# Tuning a nanobody against a bacterial response regulator domain

The starting design is a nanobody (VHH) that lies across a helix and a neighbouring strand of its target, a bacterial response regulatory domain-containing protein. All structures and binding effects here are predictions, not measurements.

Target: MSVDGKLKILIVEDDEFLSGMYVTKFTLEGFVVNFAGDGEEGLRKAREVQPHLILLDVLLPKRDGFEVLQELKKDASTRSIPVILLTNLSQESDIKKGRELGAEDYLVKAYNIPSEVVAKVKARLGISMSAPHLPA

Starting design: DVQLVESGGGLVQAGGSLRLSCAASGFTLSKSATYWGRQAPGKGREWVSGIGKSGDRRAYASSVKGRFTISRDNAKNTLYLQMNNLKPEDTALYYCAKLDVNEKYDHIYWGQGTQVTVSS

Modelled complex:
Amino acid sequence: MSVDGKLKILIVEDDEFLSGMYVTKFTLEGFVVNFAGDGEEGLRKAREVQPHLILLDVLLPKRDGFEVLQELKKDASTRSIPVILLTNLSQESDIKKGRELGAEDYLVKAYNIPSEVVAKVKARLGISMSAPHLPA
Amino acid sequence: DVQLVESGGGLVQAGGSLRLSCAASGFTLSKSATYWGRQAPGKGREWVSGIGKSGDRRAYASSVKGRFTISRDNAKNTLYLQMNNLKPEDTALYYCAKLDVNEKYDHIYWGQGTQVTVSS
């Protein structure tokens, strides 16, 4: 459920500058935003906060993003939360792995400027909000 | 208490320059990422620029890249935005912001803003 009617986003990213930039951008767009700086914290906050969407880097300390994604999809309390991967890993095999593990989308940082990432998250959530058709 | 106070706004002709300041108190700029945002009349808020806690990473919205420069003076605990080649579409209330990642909820502290008006 949204807080104050606002949708919740969890950002899992170990780069403080990038995470702060995305937290700021999404807050300005009207979202409630939570942040995790490593994969273990990401898992904990996903369970606690129950965000409407998770933006997840793959290269993370403690537990990498593929491991986090796998755990999120195994756990009944979090498996329905859409996860968009945002990462520097750009090989076809990495992209395929992310999708096979259940990522909603896979965004390569080098090809997606922050404003484009925000737009894609809004589109995914706006499609979910604008129709009686709930996300799958 | 965390406080952010902007100054340096004003009326300027297109093509001109302004330097905005954001005086920070209650925290150390060099230990936090900080940002500039703006809100034009009748429009939503726009992220403008950010600087990481080390100062080595800086980012800009595409609409201002090449014209605006974010910087800070750690001794004065002050964040700056140098705005060159100003355009009428840069007219907005400019505010600085800080993210506090040490709270239970992630919080953004905002300044009150300083008005920039660019005449054609």

Numbering is sequential along each chain, with no antibody scheme. Binder Y35, in CDR1, rests on target G20, M21 and T24. In CDR2, K53 and R57 form salt bridges with target E16 and D15, respectively. Framework residues R45, W47, Y95 and W110 cover the helix from M21 to L28, while CDR3 reaches over target V23 and T27 to F35. Each round is compared with the parent sequence, the best design so far.

## Round 1: Y35S+G52N

Y35S+G52N comes out behind in the prediction. In the parent sequence, binder Y35 hydrogen-bonds to the backbone of target G20 and M21, and G52 only grazes target F17. A glycine leaves a hollow in a helix surface, which tyrosine plausibly fills better than serine, but the mutant has no reliable model to check this against.

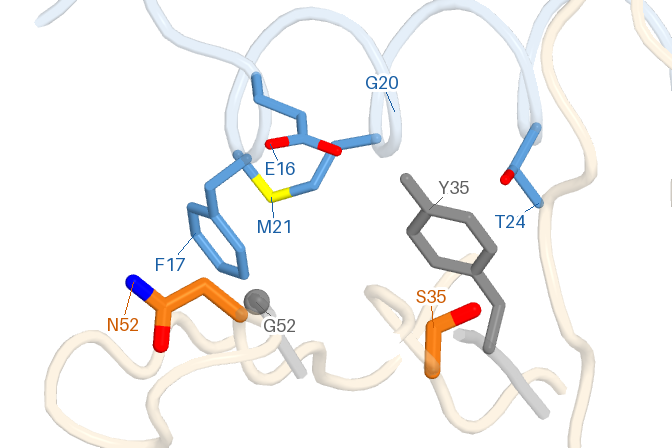
Y35S+G52N near target F17, G20, M21 and T24, with old side chains gray, new ones orange and target residues blue. These views use one predicted model apiece and draw its polar contacts as dashes; the discussion ignores those that don't recur across predictions.

## Round 2: Y35S+R58Y

With Y35S+R58Y, the prediction falls far behind. Binder R58 originally just brushes target F17, and the mutant's placement is uncertain. The shared Y35S points to the lost ring as a cause, although the partner mutations may contribute.

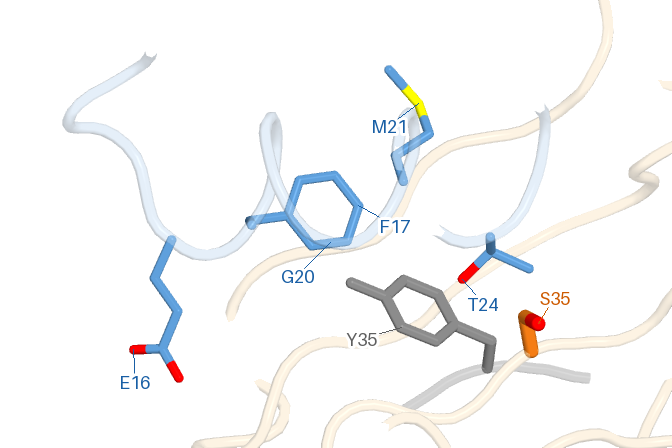
Y35S beside target G20, M21 and T24.

## Round 3: Y35I+R57W

Y35I+R57W also lands far behind, with no dependable binding geometry. Isoleucine is hydrophobic but lacks tyrosine's reach and hydroxyl, and tryptophan cannot reproduce binder R57's salt bridge to target D15. Either loss could matter.

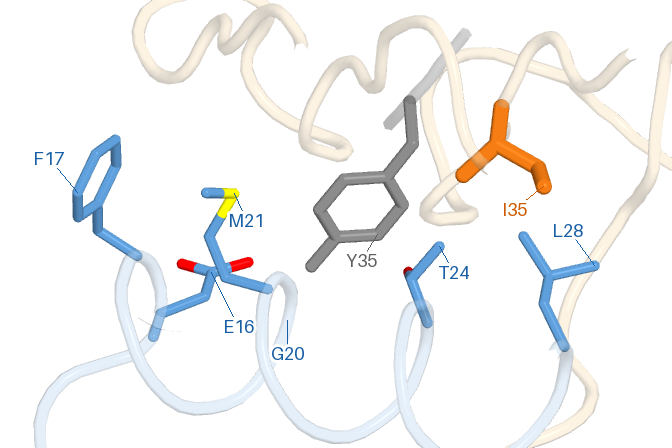
Y35I with target G20, M21, T24 and L28.

## Round 4: K31R+I51M

The prediction puts K31R+I51M level with the parent sequence, which is retained. Binder position 31 makes no lasting contact as either residue, and position 51 still only skims target F17. Elsewhere, binder I108 loses touch with target V23 at no evident net cost.

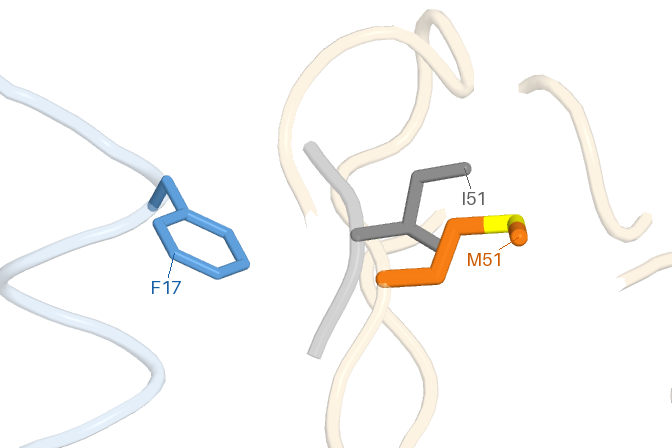
I51M near target F17.

## Round 5: K53F+I108F

K53F+I108F comes out behind. Phenylalanine removes the charge that pairs binder K53 with target E16, and it may be too bulky where I108 meets target V23 and T27. The modelled complex is too uncertain to separate these explanations.

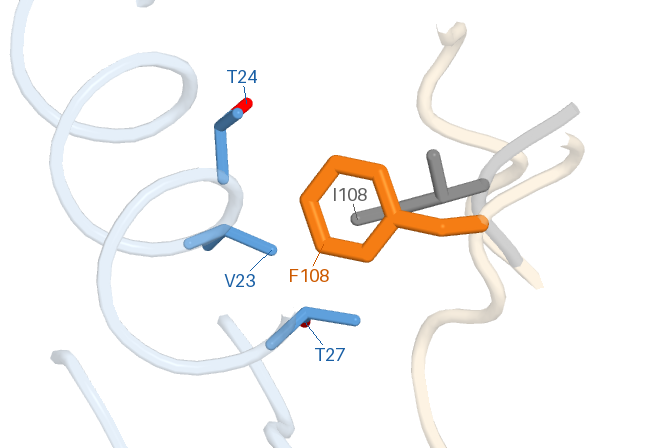
I108F beside target V23, T24 and T27.

## Round 6: R57K+A59I

R57K+A59I trails far behind in the prediction. In the parent sequence, binder R57 and A59 both lie against target F17. Lysine keeps a charge for target D15 but lacks arginine's flat guanidinium group, while isoleucine may crowd the ring. Without a trustworthy mutant structure, both ideas remain inferences.

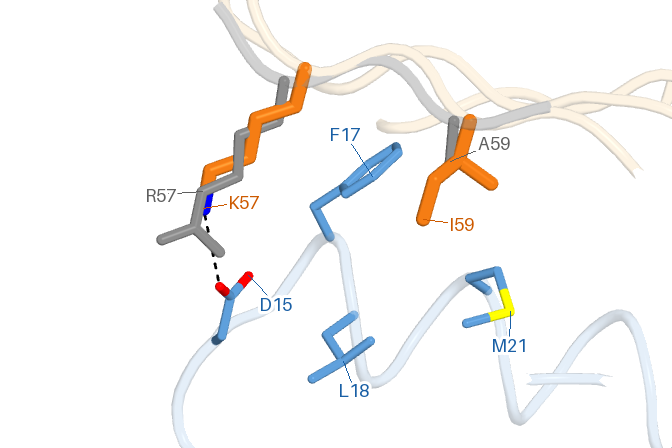
R57K+A59I around target D15, F17 and M21.

## Round 7: D106A+I108L

D106A+I108L comes out ahead in the prediction and becomes the parent sequence. Binder D106 lay against target N34 and F35, hydrogen-bonding to the F35 backbone. A106 instead makes a main-chain hydrogen bond with the backbone of target V33. L108 keeps the contact with target T27 and trades V23 for T24.

Nearby, binder K104 gains a backbone hydrogen bond to target N34, and Y105 settles against target K8 and V32. Removing the aspartate may let CDR3 lie more comfortably along the strand, or leucine's shape may suit the helix. Neither mutation can be credited alone.

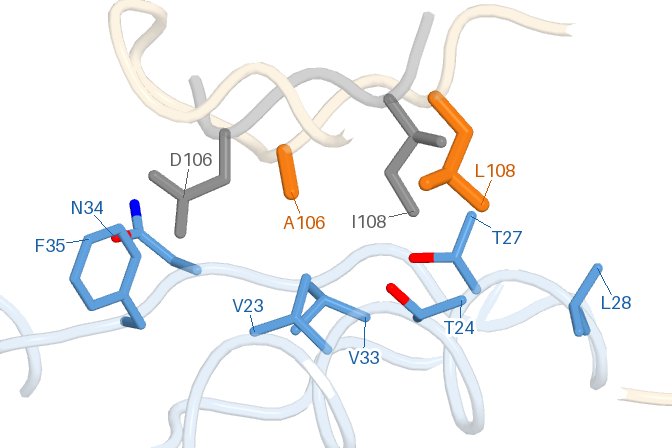
D106A+I108L among target T24, T27, V33, N34 and F35.

## Round 8: V101L+A106V

V101L+A106V moves ahead of the new parent sequence, and both mutations are carried forward. Binder V101 touched target F35, whereas the longer L101 spans F35 and V23. V106 gives up the backbone bond to target V33 and also meets V23. Together they probably bury the hydrophobic patch between helix and strand more fully.

The binder also shifts its position. The contacts just gained by K104 and Y105 disappear, while binder E103 gains a backbone hydrogen bond to target K45 and approaches the like-charged target E41.

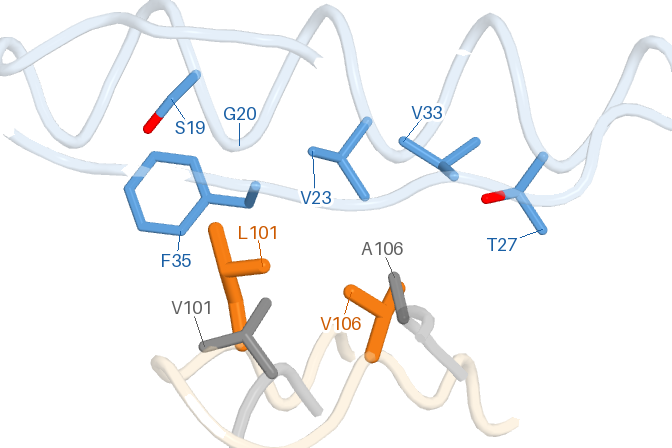
V101L+A106V with target V23, V33 and F35.

## Round 9: K31D+L99I

The prediction leaves K31D+L99I far behind. Binder L99 by now touches target G20 and V23, but I99 keeps only V23. Binder W47 loses target L28 and E103 leaves target E41 and K45, though V106 gains target N34. Position 31 still makes no steady contact, so any effect of its charge reversal is presumably indirect.

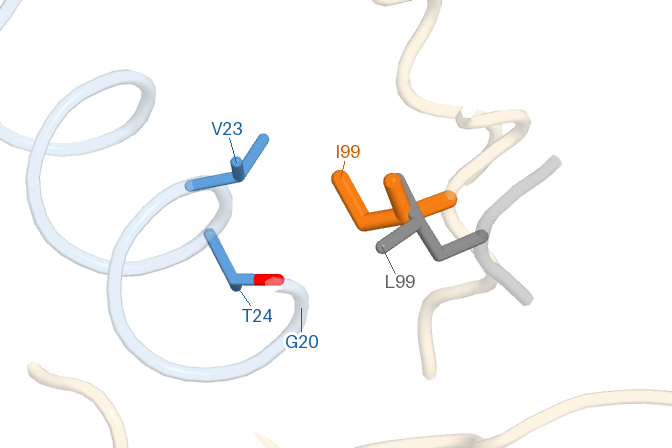
L99I beside target G20, V23 and T24.

## Round 10: R58K+L108I

R58K+L108I finishes behind the parent sequence. Binder position 58 stays at the fringe of target F17. L108 at this stage covers target T24, T27 and L28, and returning to isoleucine drops L28. Leucine branches farther from the backbone, which may fit this surface better, although R58K could share the blame.

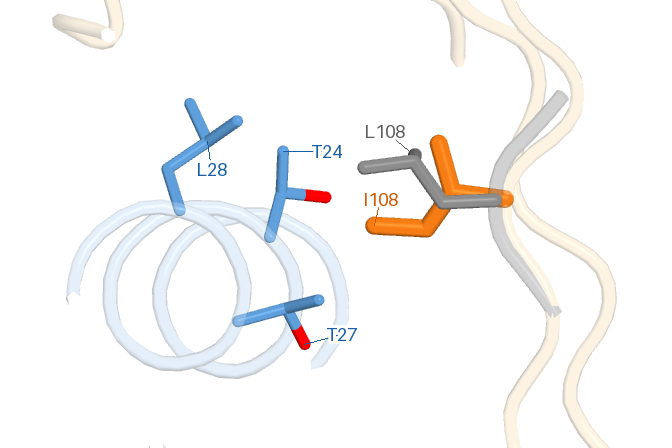
L108I against target T24, T27 and L28.

## Round 11: R58T+L99I

R58T+L99I comes out behind. Binder T58, like the arginine, scarcely reaches target F17. This time I99 keeps target G20 and V23 and adds T24, but binder L108 loses T24 and W47 loses target L28. That W47 loss accompanies both L99I variants, suggesting that isoleucine disturbs how the surrounding interface sits.

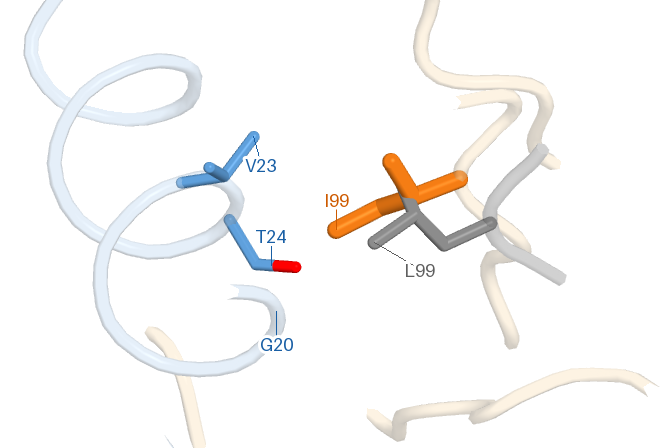
L99I with target G20, V23 and T24.

## Round 12: D56S+N102S

D56S+N102S roughly ties in the prediction and is not kept. Before and after, binder position 56 has no stable contact and position 102 only brushes target F35, which may explain the tolerance. Elsewhere, binder K53 gains packing against target E16 while V106 loses target V23.

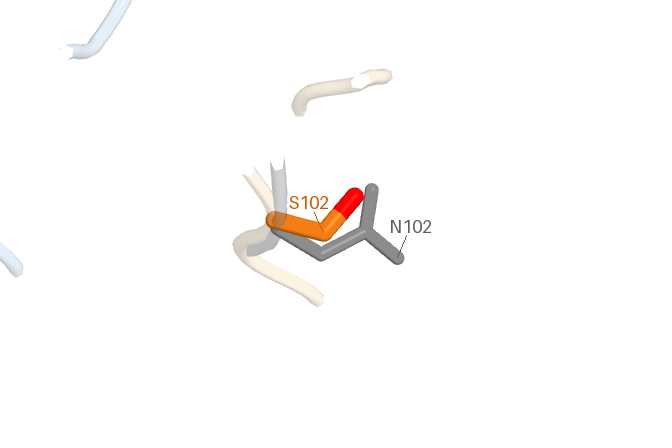
N102S, with no target residue close enough to draw.

## Round 13: L99F+L108E

With L99F+L108E, the design drops far behind. Binder F99 exchanges target G20 for T24 while keeping V23. E108 retains target T27 but loses T24 and L28. A carboxylate is probably costly on this largely nonpolar surface, and the larger ring may compete for space at T24.

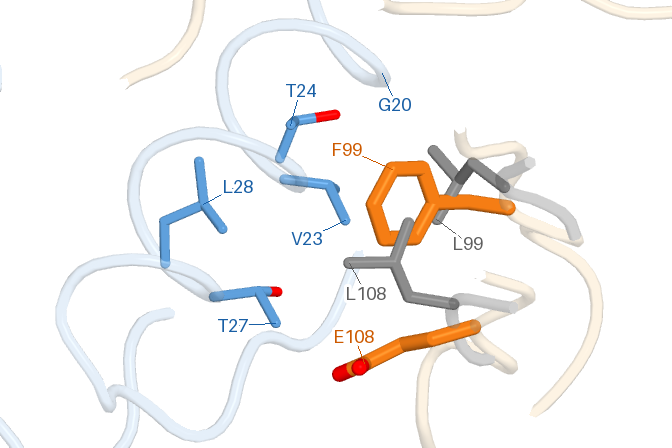
L99F+L108E along target G20, V23, T24, T27 and L28.

## Round 14: R57L+R58L

R57L+R58L comes out far behind in the prediction. Binder L57 still leans on target F17 but cannot form the salt bridge to D15, and position 58 remains marginal. Binder W47 and L101 also lose target L28 and V23, respectively. Hydrophobic contact alone appears insufficient at position 57, though removing both positive charges may matter too.

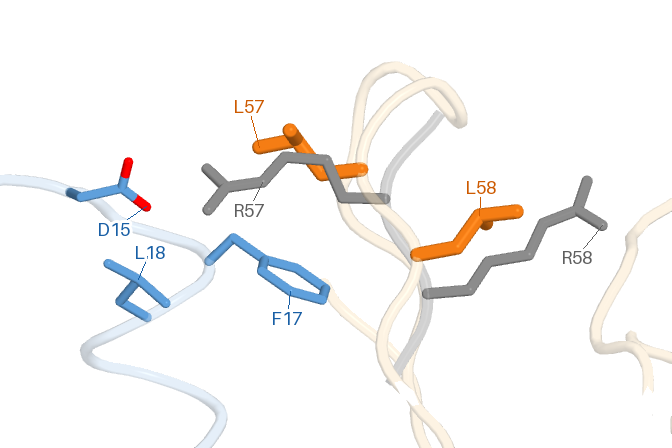
R57L+R58L near target D15, F17 and L18.

## Round 15: G52M+R57F

G52M+R57F ends up far behind, and the model cannot place it reliably. Phenylalanine has no charge to offer target D15, and methionine may not fit where binder G52 sits near target F17.

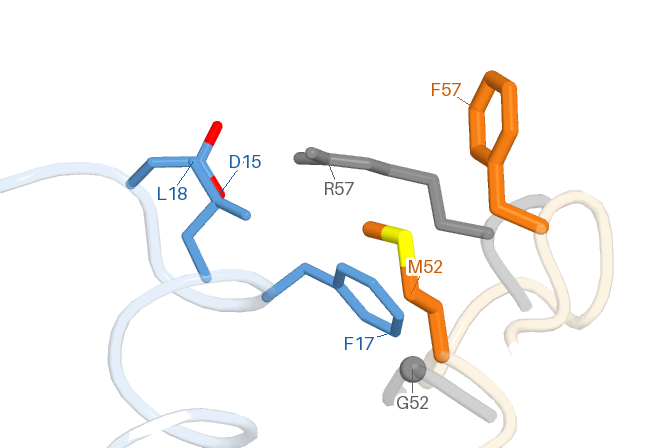
G52M+R57F beside target D15, F17 and L18.

## The final design and what the target wants

The best design is the one from round 8, carrying V101L+D106V+I108L relative to the start. It comes out far ahead of the starting design in the prediction, with a confidently modelled interface.

Final design: DVQLVESGGGLVQAGGSLRLSCAASGFTLSKSATYWGRQAPGKGREWVSGIGKSGDRRAYASSVKGRFTISRDNAKNTLYLQMNNLKPEDTALYYCAKLDLNEKYVHLYWGQGTQVTVSS

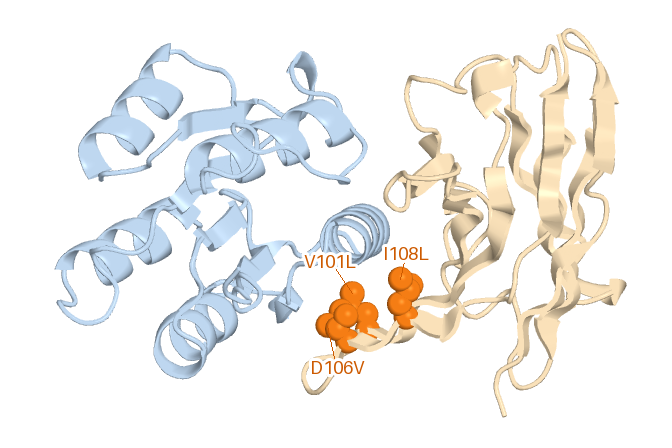
The final complex, with the target pale blue, the binder pale orange and the side chains of V101L+D106V+I108L as orange spheres.

The predictions favor aliphatic CDR3 side chains of the right shape: leucine at 99 over target G20 and V23, leucine at 101 and valine at 106 on the V23/F35 patch, and leucine at 108 across T24, T27 and L28. They also favor keeping binder Y35 against target G20, R57 on D15 and F17, and probably K53 opposite E16. Framework R45, W47 and W110 cover target L28 but were never varied.

The predictions disfavor shrinking binder position 35, replacing R57 even with lysine, enlarging G52 or A59, using isoleucine or phenylalanine at 99, and placing an acid or a ring at 108. Because every mutation comes with a partner, each of these single-position preferences is an inference.